# Side-chain changes in a minibinder against ribosomal RNA methyltransferase H

The target is ribosomal RNA large subunit methyltransferase H from Chlamydiota: MLKVKIYTIHKTKENWLNEAIAEYEKRLTKDIKFDWQILKDEKDLIKKVLKEKFYICLDEKAKSLTSIEFSKKIFNFFENHKSKISFVIGSDIGLSQKIKLKANYTMSLSKLTFTHQMVRLILIEQLYRAFQISKNTKYHK

The starting design is a 75-residue minibinder: SRLELIKNAVQKAGKKALEEDKSLLEFLENVFADLRKNGVLPPGVNDWSPLSKSEKQVFDKYFREFRDELFRRKQ

In silico complex, binder last:
């Protein structure tokens, strides 16, 4: 069982986002145990994230990965980090420099600036796609 | 109407995503680009905050139809 922890600030407000995220989580239950760390503010985010030995920042200004590149990268991280990945999603005003400087890896999922709530959905769909790639299913042609 | 523009944007992007195997990211990029071009969203906006409650409900309905079809075809 692989483990994915996701640090983010504030609850997802839109019902359609919650439903879409839940649908992808349901389809991933055999592969990933999700641990959503929804924190109230950036101060709490910094405290929690800096305790992690390994974490990945999602930053729009970082290098954008293709779905194939993302798949290869995350499976390599699972293999090398005890089958656990921690992601950090910033607020709409970005991530603190303290978090960015100590990040083990930084990546972007899109060249466009999306809200932090939408980044949650994009991340979980990319995770789903990565497992479909590894299983060579029709979801990713 | 703005509601019809939203419906058409979601359905058009959804059809393209299903036919061309586009990711959810690419689907969303296409929806927002179309809505900006048609004046429903301001330039540079990539979220639902400018939409009214009824406009969000239309998006929600047709996004759900797209998502259901996506999983049906790729099961």
């Amino acid at each position: 069982m692989l483990k994915v922890k996701i640090y983010t600030i504030h609850k997802t407000k839109e019902n359609w986002l919650n439903e879409a995220i839940a649908e992808y989580e349901k389809r991933l239950t055999k592969d990933i145990k999700f641990d959503w760390q929804i924190l109230k503010d950036e101060k709490d985010l910094i405290k929690k994230v800096l305790k992690e030995k390994f974490y990945i920042c999602l930053d729009e200004k970082a290098k954008s990965l293709t779905s194939i590149e993302f798949s290869k990268k995350i499976f390599n991280f699972f293999e090398n980090h005890k089958s656990k990945i921690s992601f950090v999603i910033g607020s709409d005003i970005g991530l603190s420099q303290k978090i960015k400087l100590k990040a083990n890896y930084t990546m972007s999922l899109s060249k466009l600036t999306f809200t932090h709530q939408m980044v949650r959905l994009i991340l979980i769909e990319q995770l789903y796609r990565a497992f479909q790639i590894s299983k060579n299913t029709k979801y990713h042609k | 109407s703005r509601l019809e523009l939203i419906k058409n944007a979601v359905q058009k992007a959804g059809k393209k995503a299903l036919e061309e195997d586009k990711s959810l990211l690419e689907f969303l990029e296409n929806v927002f680009a179309d809505l900006r071009k048609n004046g429903v969203l301001p330039p540079g906006v990539n979220d639902w905050s400018p939409l009214s409650k009824s406009e969000k409900q239309v998006f929600d309905k047709y996004f759900r139809e797209f998502r259901d079809e996506l999983f049906r075809r790729k099961q």

The binder's helix 2 lies on a hydrophobic patch formed by target Phe114, Met118, Leu121 and Ile122. Its helix 3 runs from target Trp16, past Glu19 and Glu23, to Tyr128 and the loop carrying Tyr139.

Each mutant is compared with the baseline, the best design up to that point. All structures and effects on binding are computed, and only experiments could confirm them.

## L28P+F63L

L28P+F63L is predicted to be severely damaging. In the baseline, binder Leu28 rests on target Met118, and binder Phe63 on target Trp16 and Ala20. The mutant has no reliable bound model. Proline may disrupt helix 2, but its effect cannot be separated from the loss of the ring in helix 3.

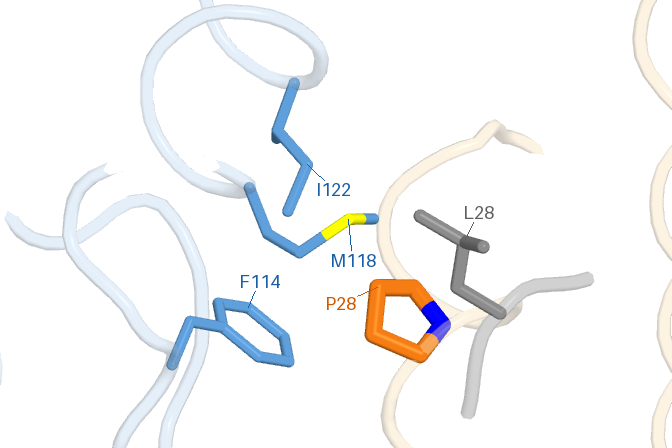
L28P is shown with the old side chain gray, the new one orange, and target Phe114, Met118 and Ile122 blue. Dashes in these pictures mark polar contacts in a single prediction; the description keeps to bonds found in a majority of the models.

## N46H+F63R

The prediction for N46H+F63R is that the pair is tolerated. In the binder's loop, His46 keeps the hydrogen bond to the backbone of target Thr113 but loses Phe114. Binder Arg63 still meets target Trp16 and trades Ala20 for a salt bridge with Glu23, which may offset the lost packing.

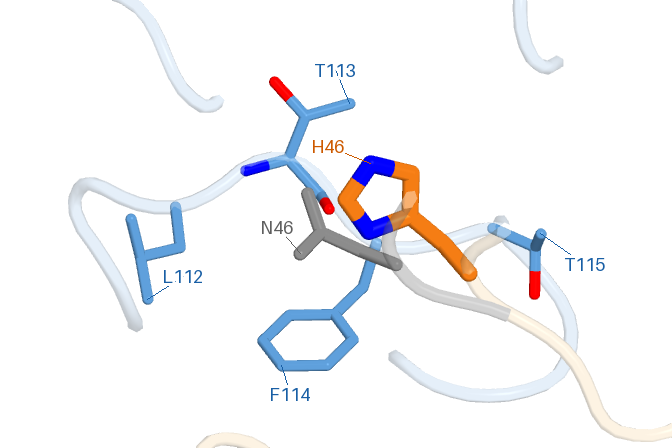
N46H is shown beside target Leu112, Thr113, Phe114 and Thr115.

## F59D

F59D, in helix 3, is expected to be highly damaging. Binder Phe59 lies against target Trp16, and the mutant cannot be placed with confidence. Aspartate probably fails to cover the indole ring and pays a price for burying its charge.

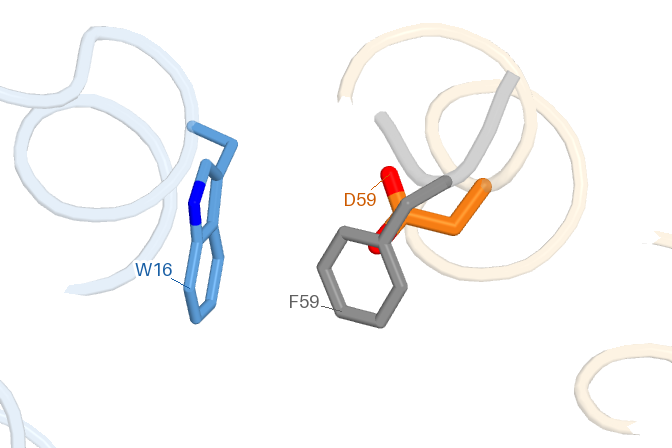
F59D is laid onto the baseline pose next to target Trp16.

## L70M

With L70M, predicted binding is essentially unchanged. Binder Leu70 in helix 3 leans on target Tyr139, whereas the more flexible methionine only grazes Tyr139 and Tyr24. Close packing here seems to matter little.

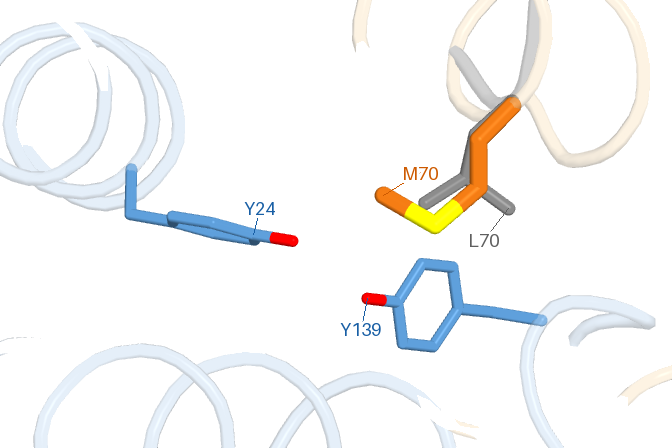
L70M appears with target Tyr24 and Tyr139.

## D21H

The loop change D21H is predicted to be tolerated. Binder Asp21 touches target His140 and Lys141 and hydrogen-bonds to the latter's backbone. Histidine stays against target Lys141 and bonds to the Lys138 backbone instead, apparently an even exchange.

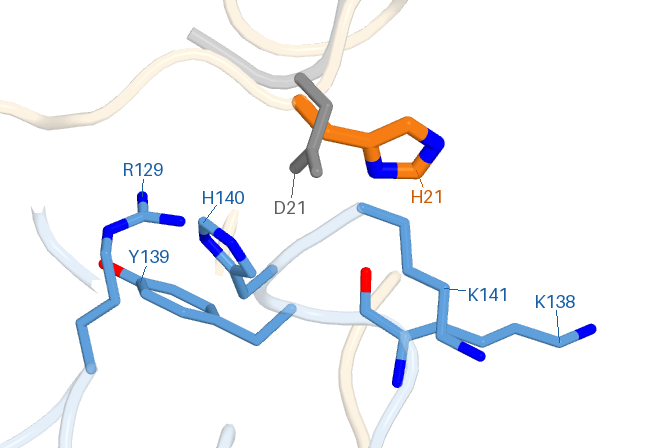
D21H is shown near target Lys138, His140 and Lys141.

## F32N+F71Q

Together, F32N+F71Q are computed to be severely damaging. Binder Phe32 in helix 2 covers target Phe114 and Met118, while binder Phe71 in helix 3 sits among target Glu23, Tyr24, Arg27 and Tyr128. Swapping both rings for polar amides leaves no dependable pose, presumably because both helices lose nonpolar surface.

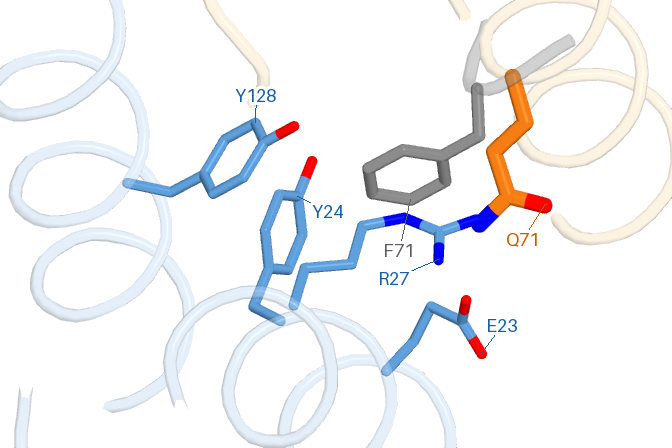
F71Q is laid onto the baseline pose among target Glu23, Tyr24, Arg27 and Tyr128.

## L28V

L28V is predicted to be tolerated. Valine keeps leucine's contact with target Met118 and adds Phe114, although binder Phe32 loses touch with that methionine. A smaller side chain seems acceptable here if it stays nonpolar and preserves the helix.

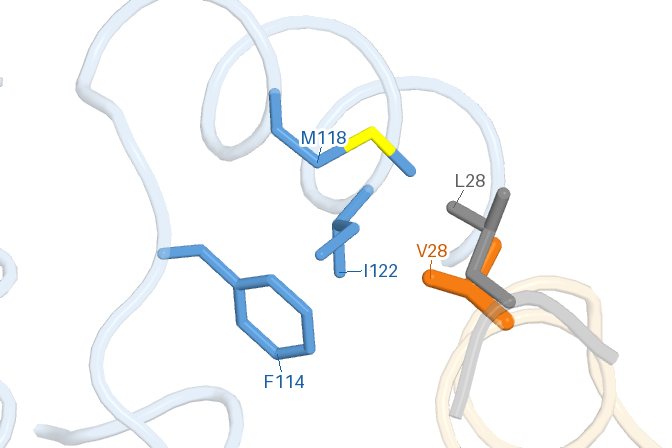
L28V is shown with target Phe114, Met118 and Ile122.

## F71Q

Alone, F71Q is predicted to be damaging. The bound arrangement is uncertain, and glutamine likely cannot replace a ring packed against the target's tyrosines. The penalty is smaller than for F32N+F71Q, suggesting that F32N adds harm of its own.

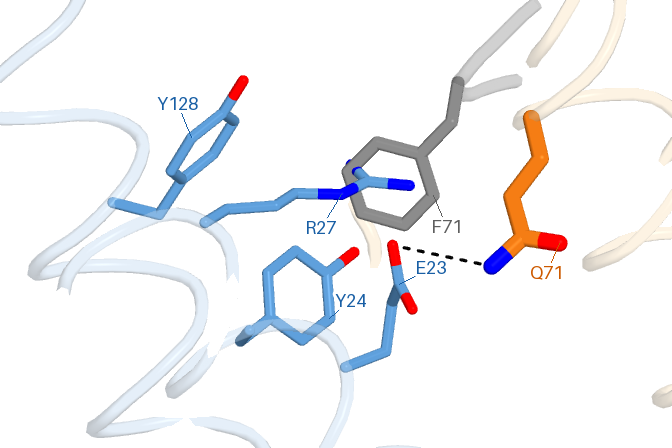
F71Q appears with target Glu23, Tyr24, Arg27 and Tyr128.

## F71Y+K74V

F71Y+K74V is expected to be damaging. Binder Tyr71 retains target Glu23, Tyr24 and Arg27 but loses Tyr128. Near the end of helix 3, binder Val74 still touches target Tyr139 but lacks lysine's hydrogen bonds to the Lys138 and Tyr139 backbone. Either loss could be responsible.

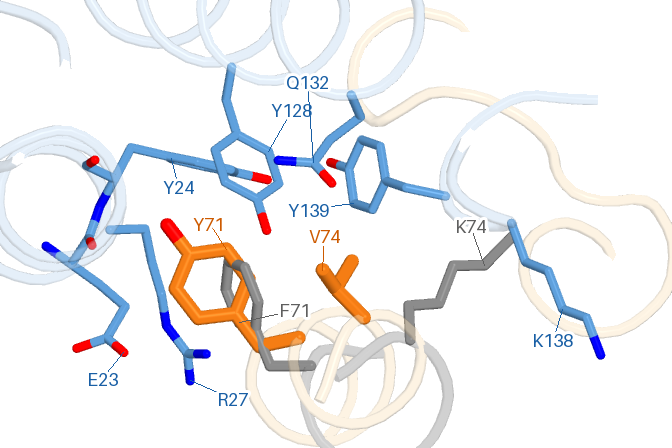
F71Y+K74V is shown near target Tyr24, Arg27, Tyr128, Lys138 and Tyr139.

## K74S

K74S is predicted to be advantageous and becomes the baseline. Serine gives up lysine's contacts with the target loop and hydrogen-bonds to target Tyr128 and Gln132, which appear well placed for a short hydroxyl side chain. Binder Arg67 also gains a salt bridge with target Glu23, which may contribute.

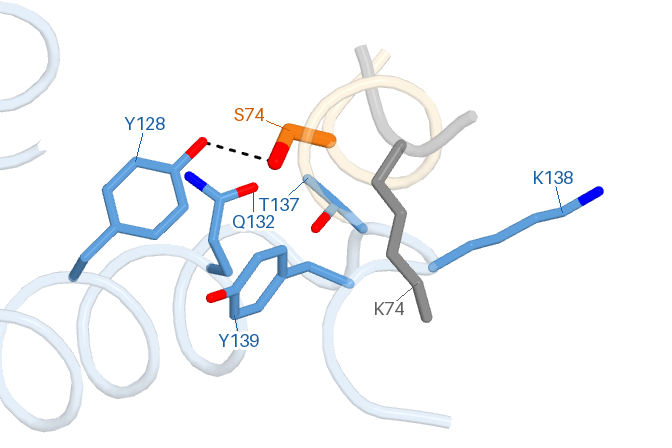
K74S is shown beside target Tyr128, Gln132, Lys138 and Tyr139.

## L25A

Computed to be strongly advantageous, L25A joins K74S in the baseline. Binder Leu25 in helix 2 touches target Ser110, Phe114 and Ile122, and alanine drops only Phe114. Binder Glu29 loses its hydrogen bond to target Ser110, but the backbones of binder Lys22 and Leu24 gain bonds to target Arg129 and Glu125, respectively. Removing bulk may let the helix settle more snugly.

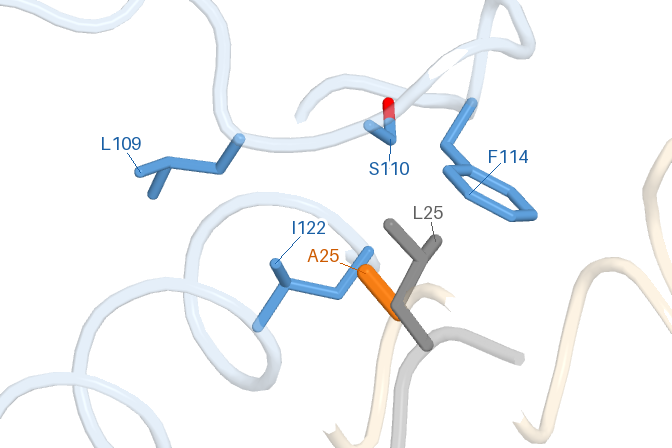
L25A appears with target Leu109, Ser110, Phe114 and Ile122.

## L28F+W48P

L28F+W48P is predicted to be advantageous, and both changes are carried forward. In the current baseline, binder Leu28 meets target Phe114 and Ile122; phenylalanine also reaches Trp16, Met118 and Leu121. In the binder's loop, Pro48 keeps target Trp16 but releases Met118. The new ring may fill space that tryptophan vacates, though neither change can be credited alone.

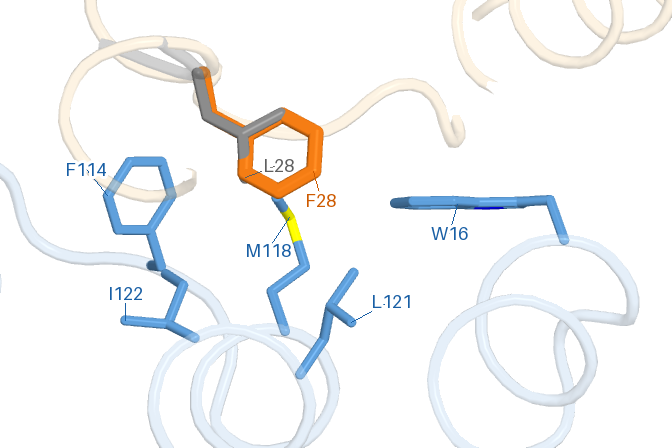
L28F is shown among target Trp16, Phe114, Met118, Leu121 and Ile122.

## F28N

The modelled effect of F28N is severely damaging. Asparagine stays against target Phe114 and Met118 but loses Trp16, Leu121 and Ile122. A small polar amide probably leaves this hydrophobic patch underfilled and finds no hydrogen-bond partner.

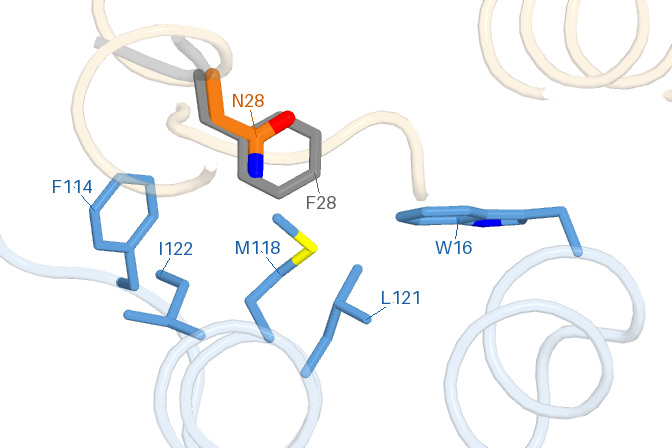
F28N is shown among target Trp16, Phe114, Met118, Leu121 and Ile122.

## S23K

S23K is expected to be neutral. Binder Ser23, in the loop before helix 2, only brushes the target. Lysine lies along target Gln126 and Arg129 and hydrogen-bonds to the Leu65 and Leu109 backbones. Binder Leu24 and Ala25 lose some packing, perhaps cancelling the gain.

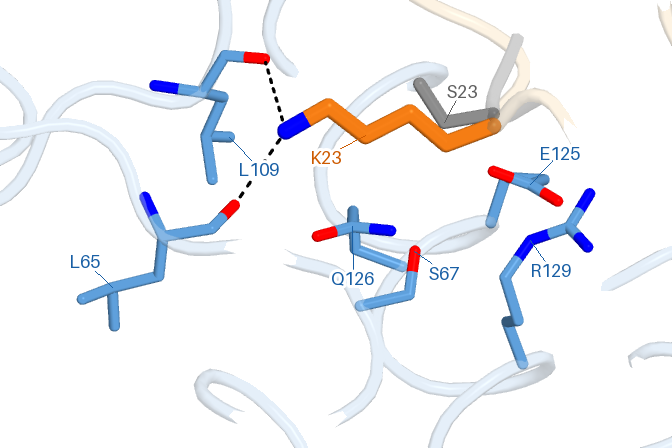
S23K appears with target Leu65, Leu109, Gln126 and Arg129.

## L70S

L70S is predicted to be tolerated. Serine touches target Tyr139, as leucine does. Together with L70M, this suggests that the position is undemanding about size and polarity.

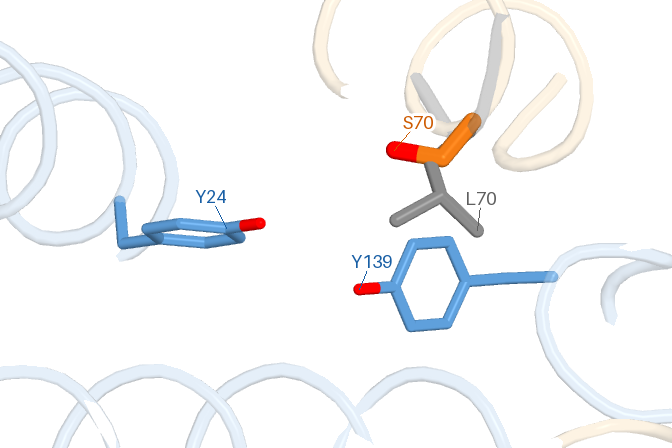
L70S is shown beside target Tyr24 and Tyr139.

## D60P+S74N

D60P+S74N is computed to be highly damaging. Binder Pro60 keeps target Trp16 and removes a like charge near target Glu19. Binder Asn74 loses the hydrogen bond to target Tyr128, keeps Gln132, and adds bonds to Thr137 and the adjoining backbone. These contacts hardly explain so large a penalty. Proline may distort helix 3, consistent with binder Lys56 losing its salt bridge to target Glu14, but neither change is tested alone.

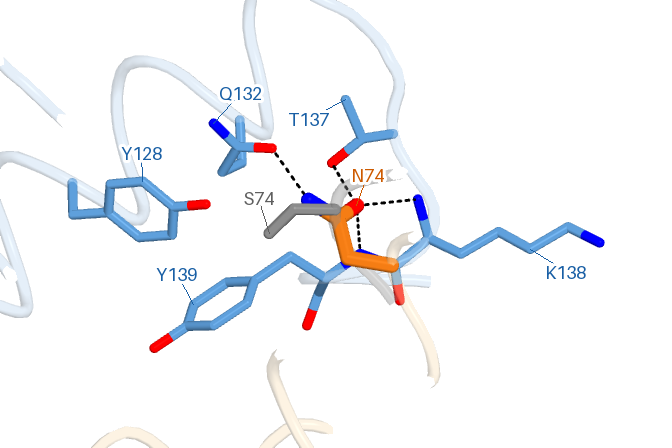
S74N is shown near target Tyr128, Gln132, Thr137, Lys138 and Tyr139.

## L25A+L28F+W48P+K74S

The best design overall combines these changes and is predicted to bind far better than the start: SRLELIKNAVQKAGKKALEEDKSLAEFFENVFADLRKNGVLPPGVNDPSPLSKSEKQVFDKYFREFRDELFRRSQ

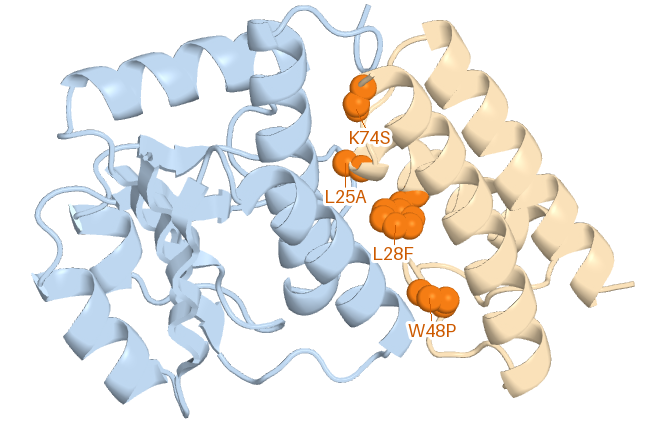
The final complex shows the target in pale blue and the binder in pale orange, with L25A, L28F, W48P and K74S as orange spheres.

## What this target wants from a binder

The predictions favor nonpolar cover for target Trp16 and the patch around Phe114 and Met118. Binder Phe28, alongside Pro48, spans both, flanked by Phe32 and Phe59, while binder Phe71 packs against target Tyr24 and Tyr128. Small side chains are favored at two binder positions: alanine at 25, apparently to let helix 2 settle, and serine at 74, which bonds to target Tyr128 and Gln132. Binder Lys56, Arg64 and Arg67 complement the target's glutamates, and binder positions 21, 23 and 70 accept the alternatives tried.

The predictions argue against polar replacements at binder positions 28, 59 and 71, and probably 32. They also caution against proline within either interface helix, although that evidence comes only from double mutants.